# Side-chain replacements in a nanobody designed against a streptococcal HeH/LEM domain

The target is a HeH/LEM domain from Streptococcus.

Target sequence: MNKYRSTVDFTSRAEGVSCSEGQIVELDGAVANQINDKASEKFPDYAPFLELVERKKQTVADIKKALEEKGIDYPSKATKEELLALLVE

Starting nanobody (VHH), numbered sequentially along the chain: QWQLVESGGGLVQAGGSLRLSCTASGFTASEYTNAWYRQTAGNEREWVAFILRRGRTNYAKSVKGRFTISRDNAKNTVYLQMNSLKPEDTAVYYCATGNLNLEEPNNGHWGQGTPVTVSS

This is the structural model for those sequences.
Amino acid sequence: MNKYRSTVDFTSRAEGVSCSEGQIVELDGAVANQINDKASEKFPDYAPFLELVERKKQTVADIKKALEEKGIDYPSKATKEELLALLVE
Amino acid sequence: QWQLVESGGGLVQAGGSLRLSCTASGFTASEYTNAWYRQTAGNEREWVAFILRRGRTNYAKSVKGRFTISRDNAKNTVYLQMNSLKPEDTAVYYCATGNLNLEEPNNGHWGQGTPVTVSS
């Protein structure tokens, strides 16, 4: 999960998220993007509701799991950078 | 009991001005986000403006530059100054308090609404 700061008091029932202005919350990037997309539709010209403060640091194990979920083969001796390049391809 | 009462609506010619008031009772308005929404027949309520607890404001694109939201903490009252009114501003205007809701234009507490009609 990443860390975000809420810029407003808001509720998103679909994601089960309720934040006060200035509150730090931990959310998956996909959930935060869904919230910010809905916010920009409902409140044009005021965005984002959630500002990224700290991205989750990816471990080698996290990257390998993501490649495996996508069905992408990788060398057993690949470096973190090599694994990341395969994931973003 | 939390209560919001809107007033100041009416009939006005295009290009005219109105000031809407929303008086809060049972709670302190400045401790929450306050917002104005409006609704035309057959449509969902649409956001117009909000003022955050610390006083930062924002506006829907259709009203920016013409409408101003403000708050008088001594009177526990939220205002919407509407200038350069257009026929498309015709709606029932609602004051709301509480968190901004991303699924419905409902902040939890709403007033009864005050109708505004802008004639051409």

All structures and changes in binding described here come from computational predictions for each variant, and none has been measured.

## 1. Asn101Trp

With Asn101Trp in place in the binder's CDR3, predicted binding falls relative to the starting design, which remains the current lead. Asn101 only grazes target Thr11, Arg13 and Lys42, yet the variant cannot be placed reliably on the target. A lightly engaged position may still lack room for an indole ring.

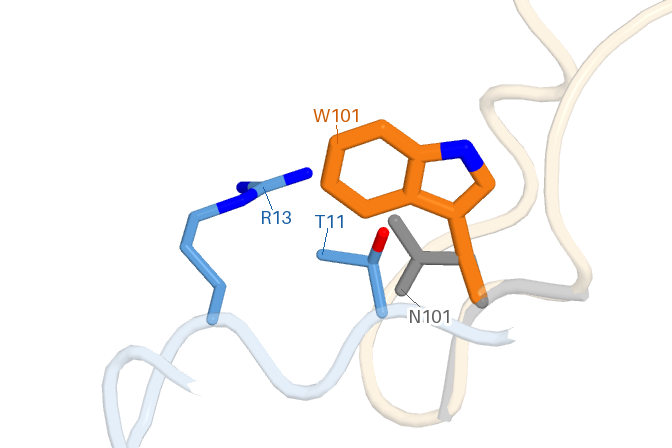
Asn101Trp near target Thr11 and Arg13, with the old side chain in gray, the new one in orange and target residues in blue. In every panel, a dashed line is a polar contact in that particular model; the text follows the consensus of the predictions, so the two can differ.

## 2. Asn58Lys

Asn58Lys is predicted to render the binder far less potent at binding the target than the current lead. Asn58, in CDR2, rests against target Tyr46, whereas the lysine variant has no well-defined binding mode. A long, positively charged side chain may be a poor partner for this aromatic surface.

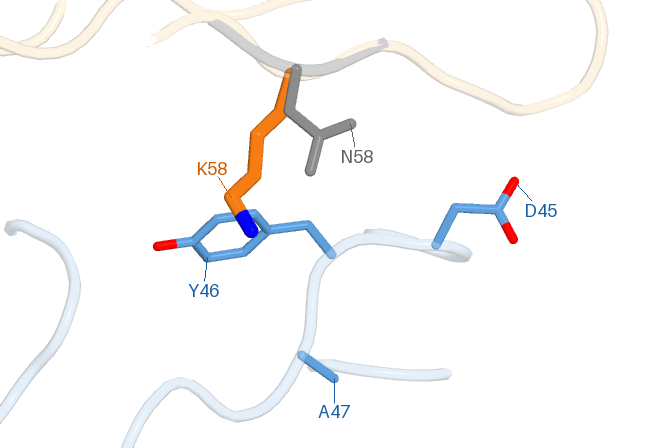
Asn58Lys, superimposed on the earlier design's pose, with target Asp45, Tyr46 and Ala47.

## 3. Tyr59Asp

If Tyr59Asp is made, the binder is expected to bind the target about equally well. At this CDR2 position, a glancing contact with target Pro44 gives way to an equally faint one with target Asp45, and binder Asn99 loses its hydrogen bond to target Ser18. Tolerance of such different chemistry suggests that position 59 is peripheral. The replacement is not kept.

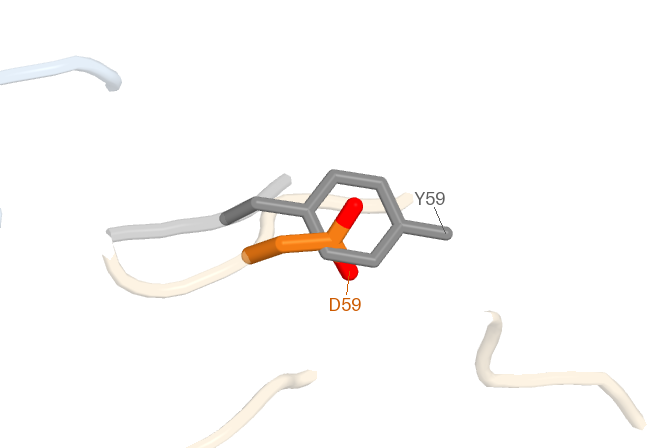
Tyr59Asp, with no target residue close enough to be drawn.

## 4. Leu102His

If the binder undergoes Leu102His, its complex with the target is predicted to form far less readily. Leu102, in CDR3, nestles among target Phe10, Ser12, Ile35, Lys38, Ala39 and Phe49, and its backbone hydrogen-bonds to that of target Thr11. No dependable complex emerges with histidine, plausibly because a polar ring is costly to bury in this largely hydrophobic pocket.

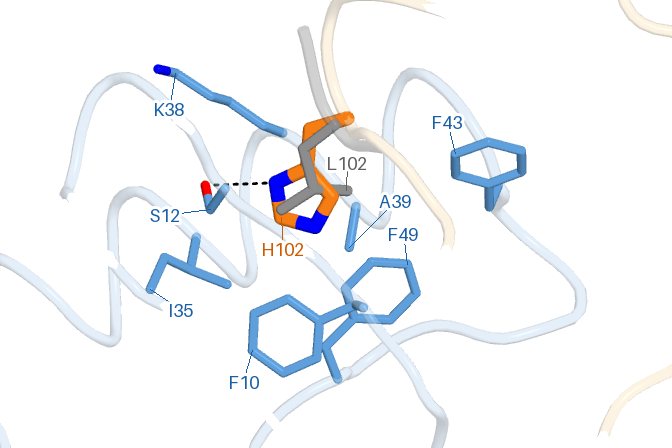
Leu102His among target Phe10, Ser12, Ile35, Lys38, Ala39, Phe43 and Phe49.

## 5. Leu100Asp

When it comes to Leu100Asp, modelled binding to the target gets much worse. Leu100, also in CDR3, lies against target Val8, Phe43 and Phe49 and pairs its backbone with target Asp9 and Thr11. The variant's placement is uncertain. Aspartate probably removes the nonpolar packing and puts a charge where water cannot easily reach it.

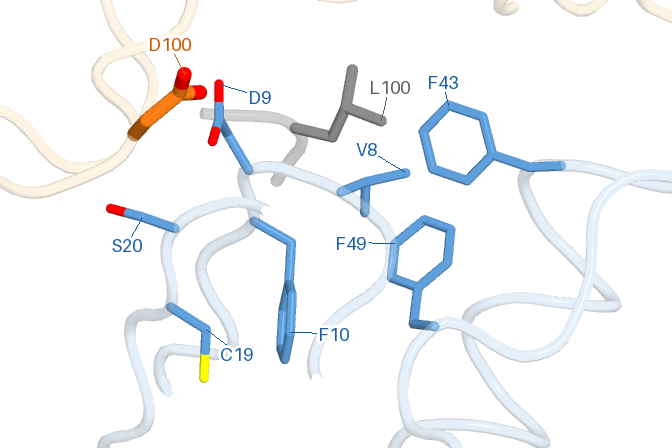
Leu100Asp, superimposed on the earlier design's pose, with target residues including Val8, Asp9, Phe10, Phe43 and Phe49.

## 6. Phe50Tyr and Glu103Leu

For Phe50Tyr with Glu103Leu, the predicted binding verdict is strongly unfavorable. In the current lead, Phe50 of CDR2 meets target Phe43 and Tyr46. Glu103 of CDR3 forms a salt bridge with target Lys38 and hydrogen bonds with target Ser12 and the backbone of Arg13 and Ala14.

The variant yields no trustworthy arrangement. Leucine cannot make the carboxylate's polar contacts, and tyrosine adds a hydroxyl to an aromatic cluster, so either replacement or both could be responsible.

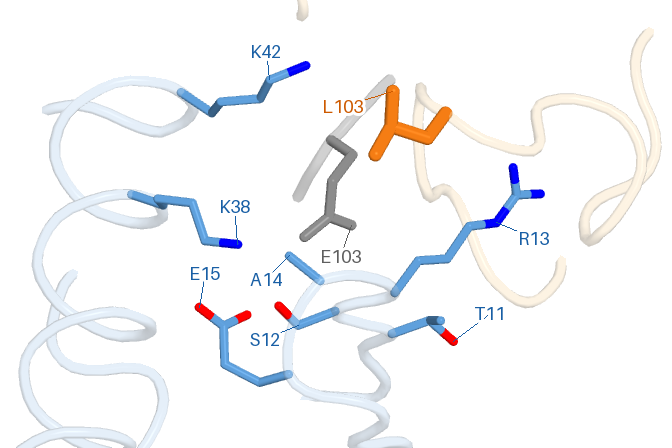
Glu103Leu, superimposed on the earlier design's pose, with target residues including Ser12, Arg13, Ala14 and Lys38.

## 7. Arg53Lys and Asn101Ser

With Arg53Lys and Asn101Ser in place, computed binding falls. Arg53, in CDR2, forms a salt bridge with target Asp9 and a hydrogen bond to the backbone of target Glu21, while binder Asn101 makes little contact. The new complex is too uncertain to interpret. Lysine keeps the charge but lacks arginine's broad hydrogen-bonding group, which may matter, although its effect cannot be separated from that of the serine.

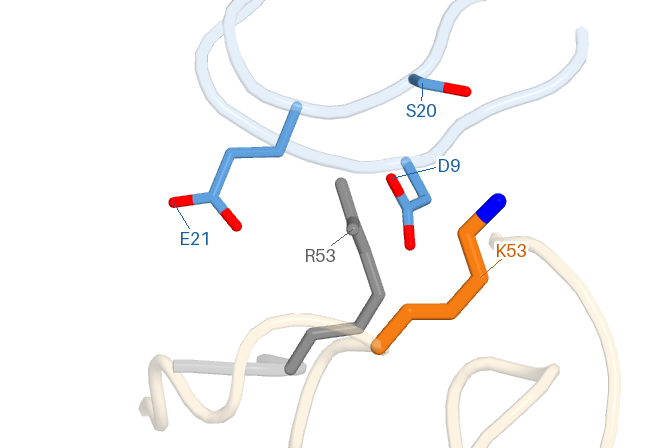
Arg53Lys beside target Asp9, Ser20 and Glu21.

## 8. Pro105Glu

Pro105Glu is expected to render the binder less potent at binding the target. Pro105, in CDR3, only brushes target Lys42, and the variant finds no convincing orientation despite offering an opposite charge. The contacts do not explain the loss, though proline may help to hold the loop in shape.

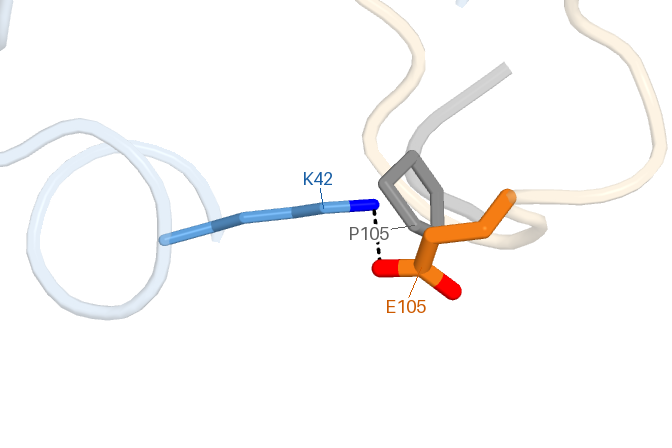
Pro105Glu beside target Lys42.

## 9. Asn58Tyr

If Asn58Tyr is made, the binder is predicted to bind the target worse, so the starting design is still the current lead. Binder Asn58 contacts target Tyr46, but offering that ring an aromatic partner leaves the complex poorly defined. The site may not accommodate a wide, rigid side chain.

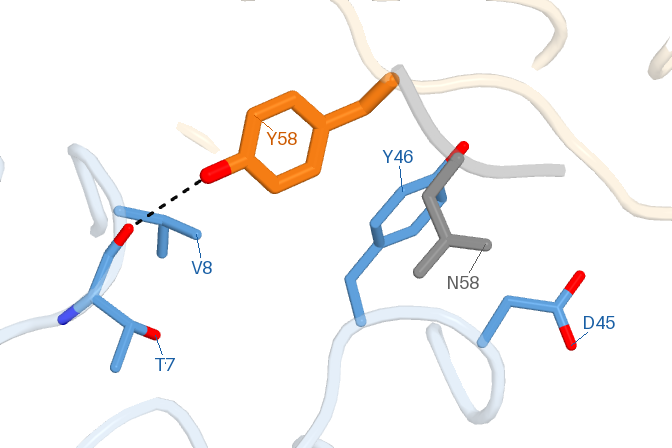
Asn58Tyr with target Thr7, Val8, Asp45 and Tyr46.

## 10. Asn58Met and Glu103Asp

If the binder undergoes Asn58Met and Glu103Asp, its complex is expected to form far more readily. Both replacements are carried forward in what is now the current lead.

Met58 keeps the contact with target Tyr46, using a flexible, nonpolar side chain of a kind that suits aromatic rings. The shorter Asp103 retains the salt bridge to target Lys38 and the hydrogen bonds to the backbone of target Arg13 and Ala14, but gives up those to target Ser12 and Lys42. Binder Trp47 takes over from Phe50 against target Tyr46. Binder Arg53 trades its salt bridge to target Asp9 and its bond to Glu21 for hydrogen bonds to target Ser20 and, through its own backbone, Asp9. Neither replacement can be credited alone.

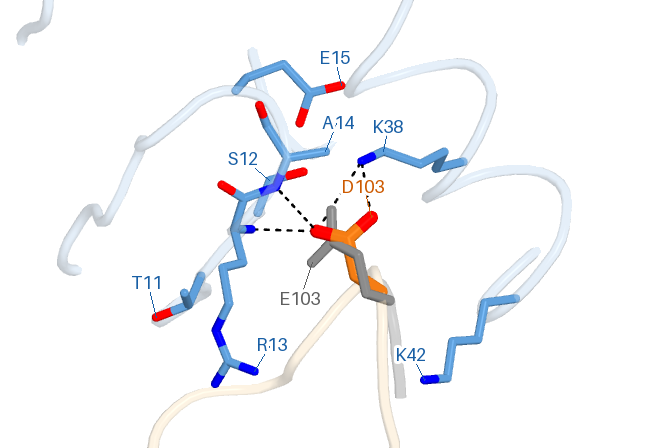
Glu103Asp with target residues including Ser12, Arg13, Ala14, Glu15, Lys38 and Lys42.

## 11. Gly108Tyr

When it comes to Gly108Tyr, predicted binding gets better, and this design becomes the current lead. Neither residue makes a persistent target contact from this CDR3 position, so the benefit is probably indirect, perhaps through a less flexible loop.

Elsewhere, binder Arg53 regains its salt bridge with target Asp9, binder Met58 reaches target Phe43, and binder Asn101 settles against target Thr11. Binder Thr33 and Asn99 lose interactions with target Asp9, as does binder Trp47 with target Tyr46.

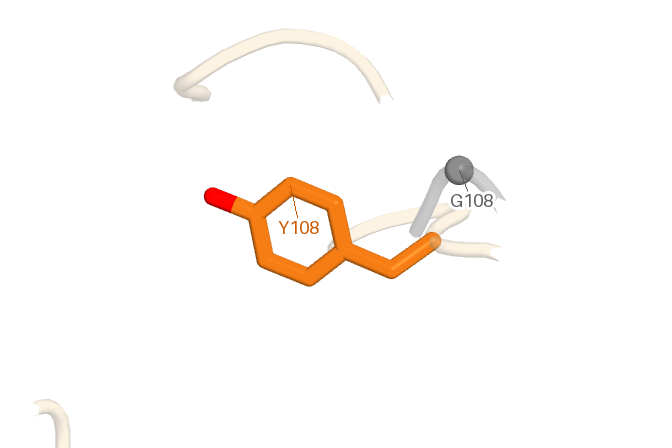
Gly108Tyr, with no target residue near enough to show.

## 12. Met58Tyr

For Met58Tyr, the computed binding verdict is strongly unfavorable. Binder Met58 now lies against target Phe43, Tyr46 and Phe49, while the tyrosine variant has no reliable bound structure. As in design 9, a rigid ring seems to fit poorly here, whereas methionine can presumably bend to follow the aromatic surface.

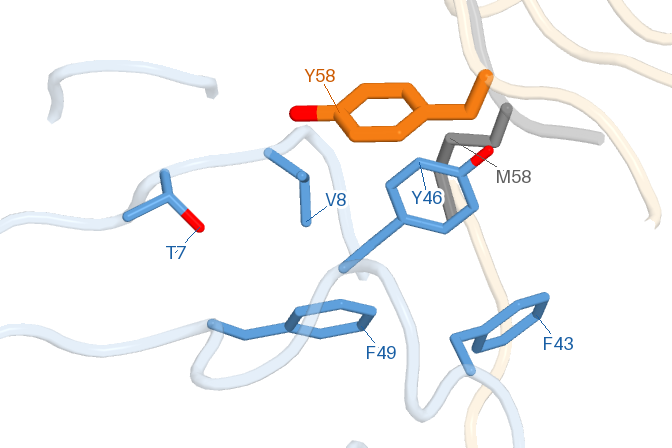
Met58Tyr with target Thr7, Val8, Phe43, Tyr46 and Phe49.

## 13. Arg54Lys

With Arg54Lys in place, predicted binding stays roughly level, and the current lead keeps arginine. Either residue at this CDR2 position hydrogen-bonds to the backbone of target Glu21, which may explain the tolerance. Lysine also leans on that glutamate, and binder Lys61 gains a salt bridge with target Asp45, but these additions bring no clear advantage.

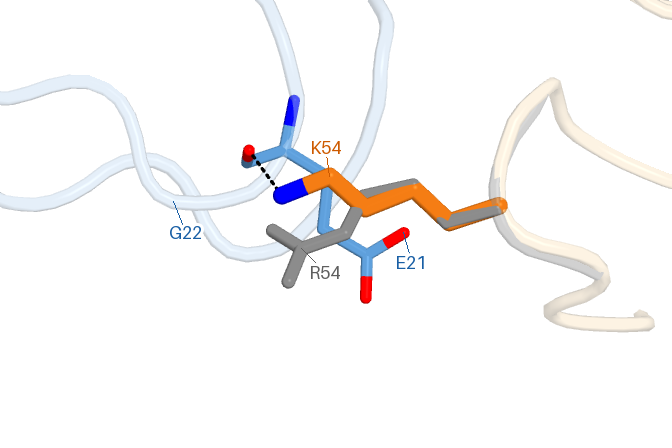
Arg54Lys beside target Glu21 and Gly22.

## 14. Leu102Phe

Leu102Phe is predicted to render the binder far less potent at binding the target. Like leucine, phenylalanine touches target Phe10, Ser12, Lys38, Ala39, Phe43 and Phe49, and it keeps the backbone hydrogen bonds to target Thr11 and Lys42. Binder Leu100 gains contact with target Phe49, while binder Pro105 loses a backbone hydrogen bond to target Arg13.

These small differences hardly account for so large a drop. Taken with the histidine result, it suggests a pocket that selects for leucine's branched shape over a flat ring.

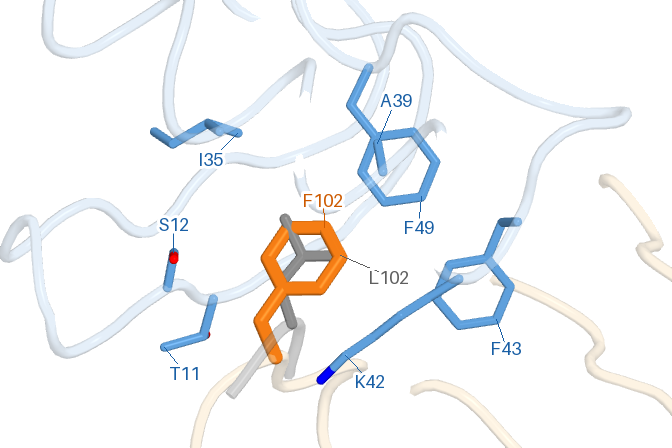
Leu102Phe among target Thr11, Ser12, Ile35, Ala39, Lys42, Phe43 and Phe49.

## 15. Arg53Tyr

If Arg53Tyr is made, the binder is expected to bind the target much worse. Binder Arg53 engages target Asp9 through packing, a salt bridge and a backbone hydrogen bond, and also hydrogen-bonds to target Ser20. Tyrosine preserves only the packing. This acidic spot appears to reward arginine's charge and hydrogen bonding, for which bulk is no substitute.

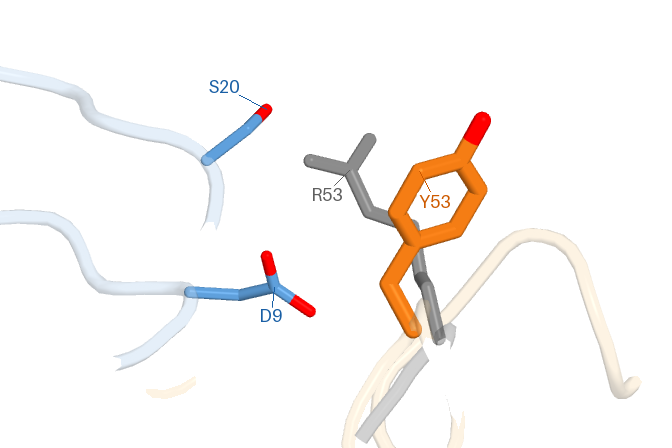
Arg53Tyr beside target Asp9 and Ser20.

## 16. Met58Asn and Asn99Thr

If the binder undergoes Met58Asn and Asn99Thr, its complex is predicted to form far less readily. Methionine's packing against target Phe43, Tyr46 and Phe49 disappears, and asparagine makes no lasting contact in its place. In CDR3, position 99 exchanges a marginal contact with target Thr11 for one with target Phe43.

The binder also moves. Its Trp47 and Phe50 leave target Phe43 for target Asp45 and Tyr46, respectively, and its Arg53 loses the backbone bond to target Asp9. The missing methionine is a plausible cause, but the threonine may contribute.

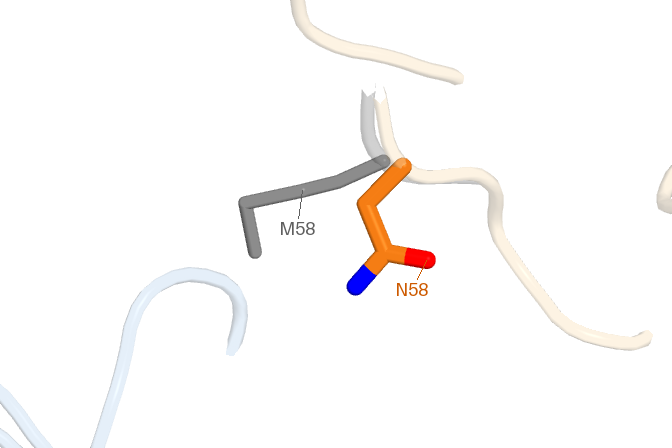
Met58Asn, with the old binder superimposed on the new pose and no target residue close enough to be drawn.

## 17. Asp103Ile

When it comes to Asp103Ile, modelled binding gets much worse. Binder Asp103 pairs with target Lys38 and hydrogen-bonds to the backbone of target Arg13 and Ala14, at the start of a short helix where exposed amides suit a carboxylate. Isoleucine merely rests against the latter two residues. Binder Asn101 also loses its packing with target Thr11, and binder Pro105 its bond to target Arg13. An acid therefore seems valuable here, despite the like charge of nearby target Glu15.

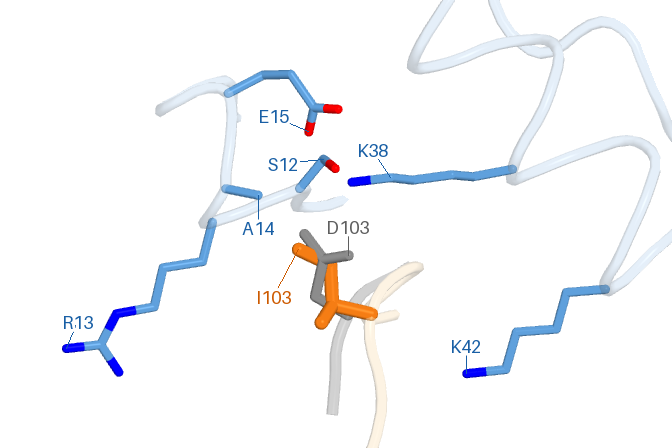
Asp103Ile with target Ser12, Arg13, Ala14, Glu15, Lys38 and Lys42.

## 18. Thr33Val and Met58Asn

For Thr33Val with Met58Asn, the predicted binding verdict is strongly unfavorable. Thr33, in CDR1, skims target Asp9, whereas valine meets target Tyr46 in a displaced complex. Binder position 58 again loses the aromatic patch, and binder Trp47, Phe50 and Arg53 change contacts as in design 16, while binder Leu100 gains contact with target Val8. The resemblance points toward the shared Met58Asn, although neither design isolates it.

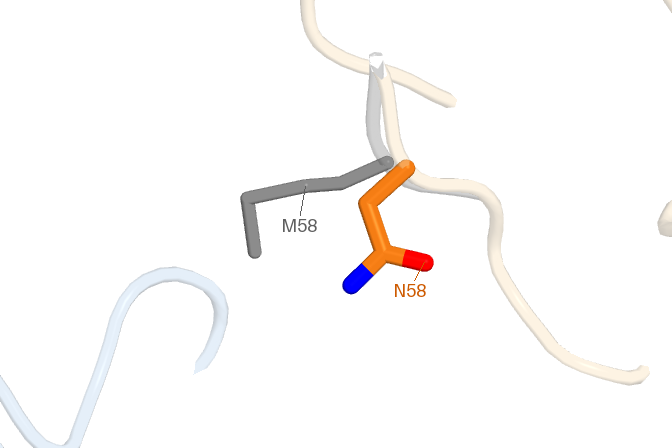
Met58Asn, with the old binder overlaid on the new pose and no target residue near enough to show.

## 19. Gly98Val

With Gly98Val in place, predicted binding rises, and this design becomes the current lead. Gly98, in CDR3, has no consistent target contact, whereas valine presses against target Tyr46. That tyrosine also gains packing from binder Phe50 and a hydrogen bond from binder framework residue Tyr37. Binder Trp47, Phe50 and Met58 lose contact with target Phe43, and Trp47 now meets target Asp45. The improvement plausibly comes from enclosing target Tyr46 more fully.

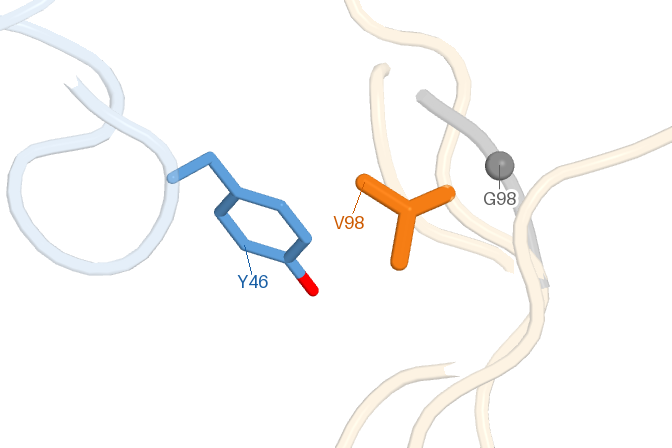
Gly98Val beside target Tyr46, with the old binder superimposed on the new pose.

## The resulting design and the target's preferences

Design 19 is the best overall, with far better predicted binding than the starting design. It carries Asn58Met, Gly98Val, Glu103Asp and Gly108Tyr.

Final sequence: QWQLVESGGGLVQAGGSLRLSCTASGFTASEYTNAWYRQTAGNEREWVAFILRRGRTMYAKSVKGRFTISRDNAKNTVYLQMNSLKPEDTAVYYCATVNLNLDEPNNYHWGQGTPVTVSS

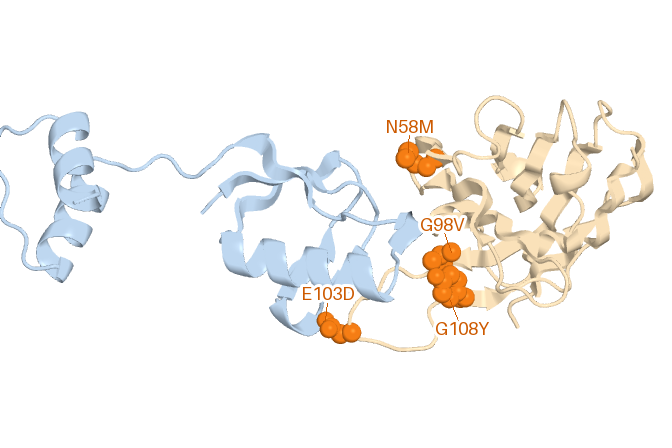
The whole final complex, with the target in pale blue, the binder in pale orange and side chains that differ from the start as orange spheres.

The predictions favor a hydrophobic CDR3 core. Binder Leu100 and Leu102 pair their backbones with target Thr11 and cover the nonpolar surface around target Phe43 and Phe49. Next to them, binder Val98, Phe50 and Tyr37 surround target Tyr46. Tyrosine is preferred to glycine at binder position 108, and touches target Phe43 in the final model. The best designs have flexible, nonpolar methionine at binder position 58, although it is not among the final model's main contacts.

Around this core, the predictions favor matched polar groups: an acid at binder position 103 for target Lys38 and the Arg13–Ala14 backbone, and arginine at binder position 53 for target Asp9 and Ser20. Binder position 54 accepts arginine or lysine, and position 59 tyrosine or aspartate.

On the binder, they disfavor an acid at position 100, histidine or phenylalanine at 102, a nonpolar residue at 103, tyrosine at 53, and lysine or tyrosine at 58. They also disfavor tryptophan at 101 and glutamate at 105, so a position that makes little contact is not necessarily free to change.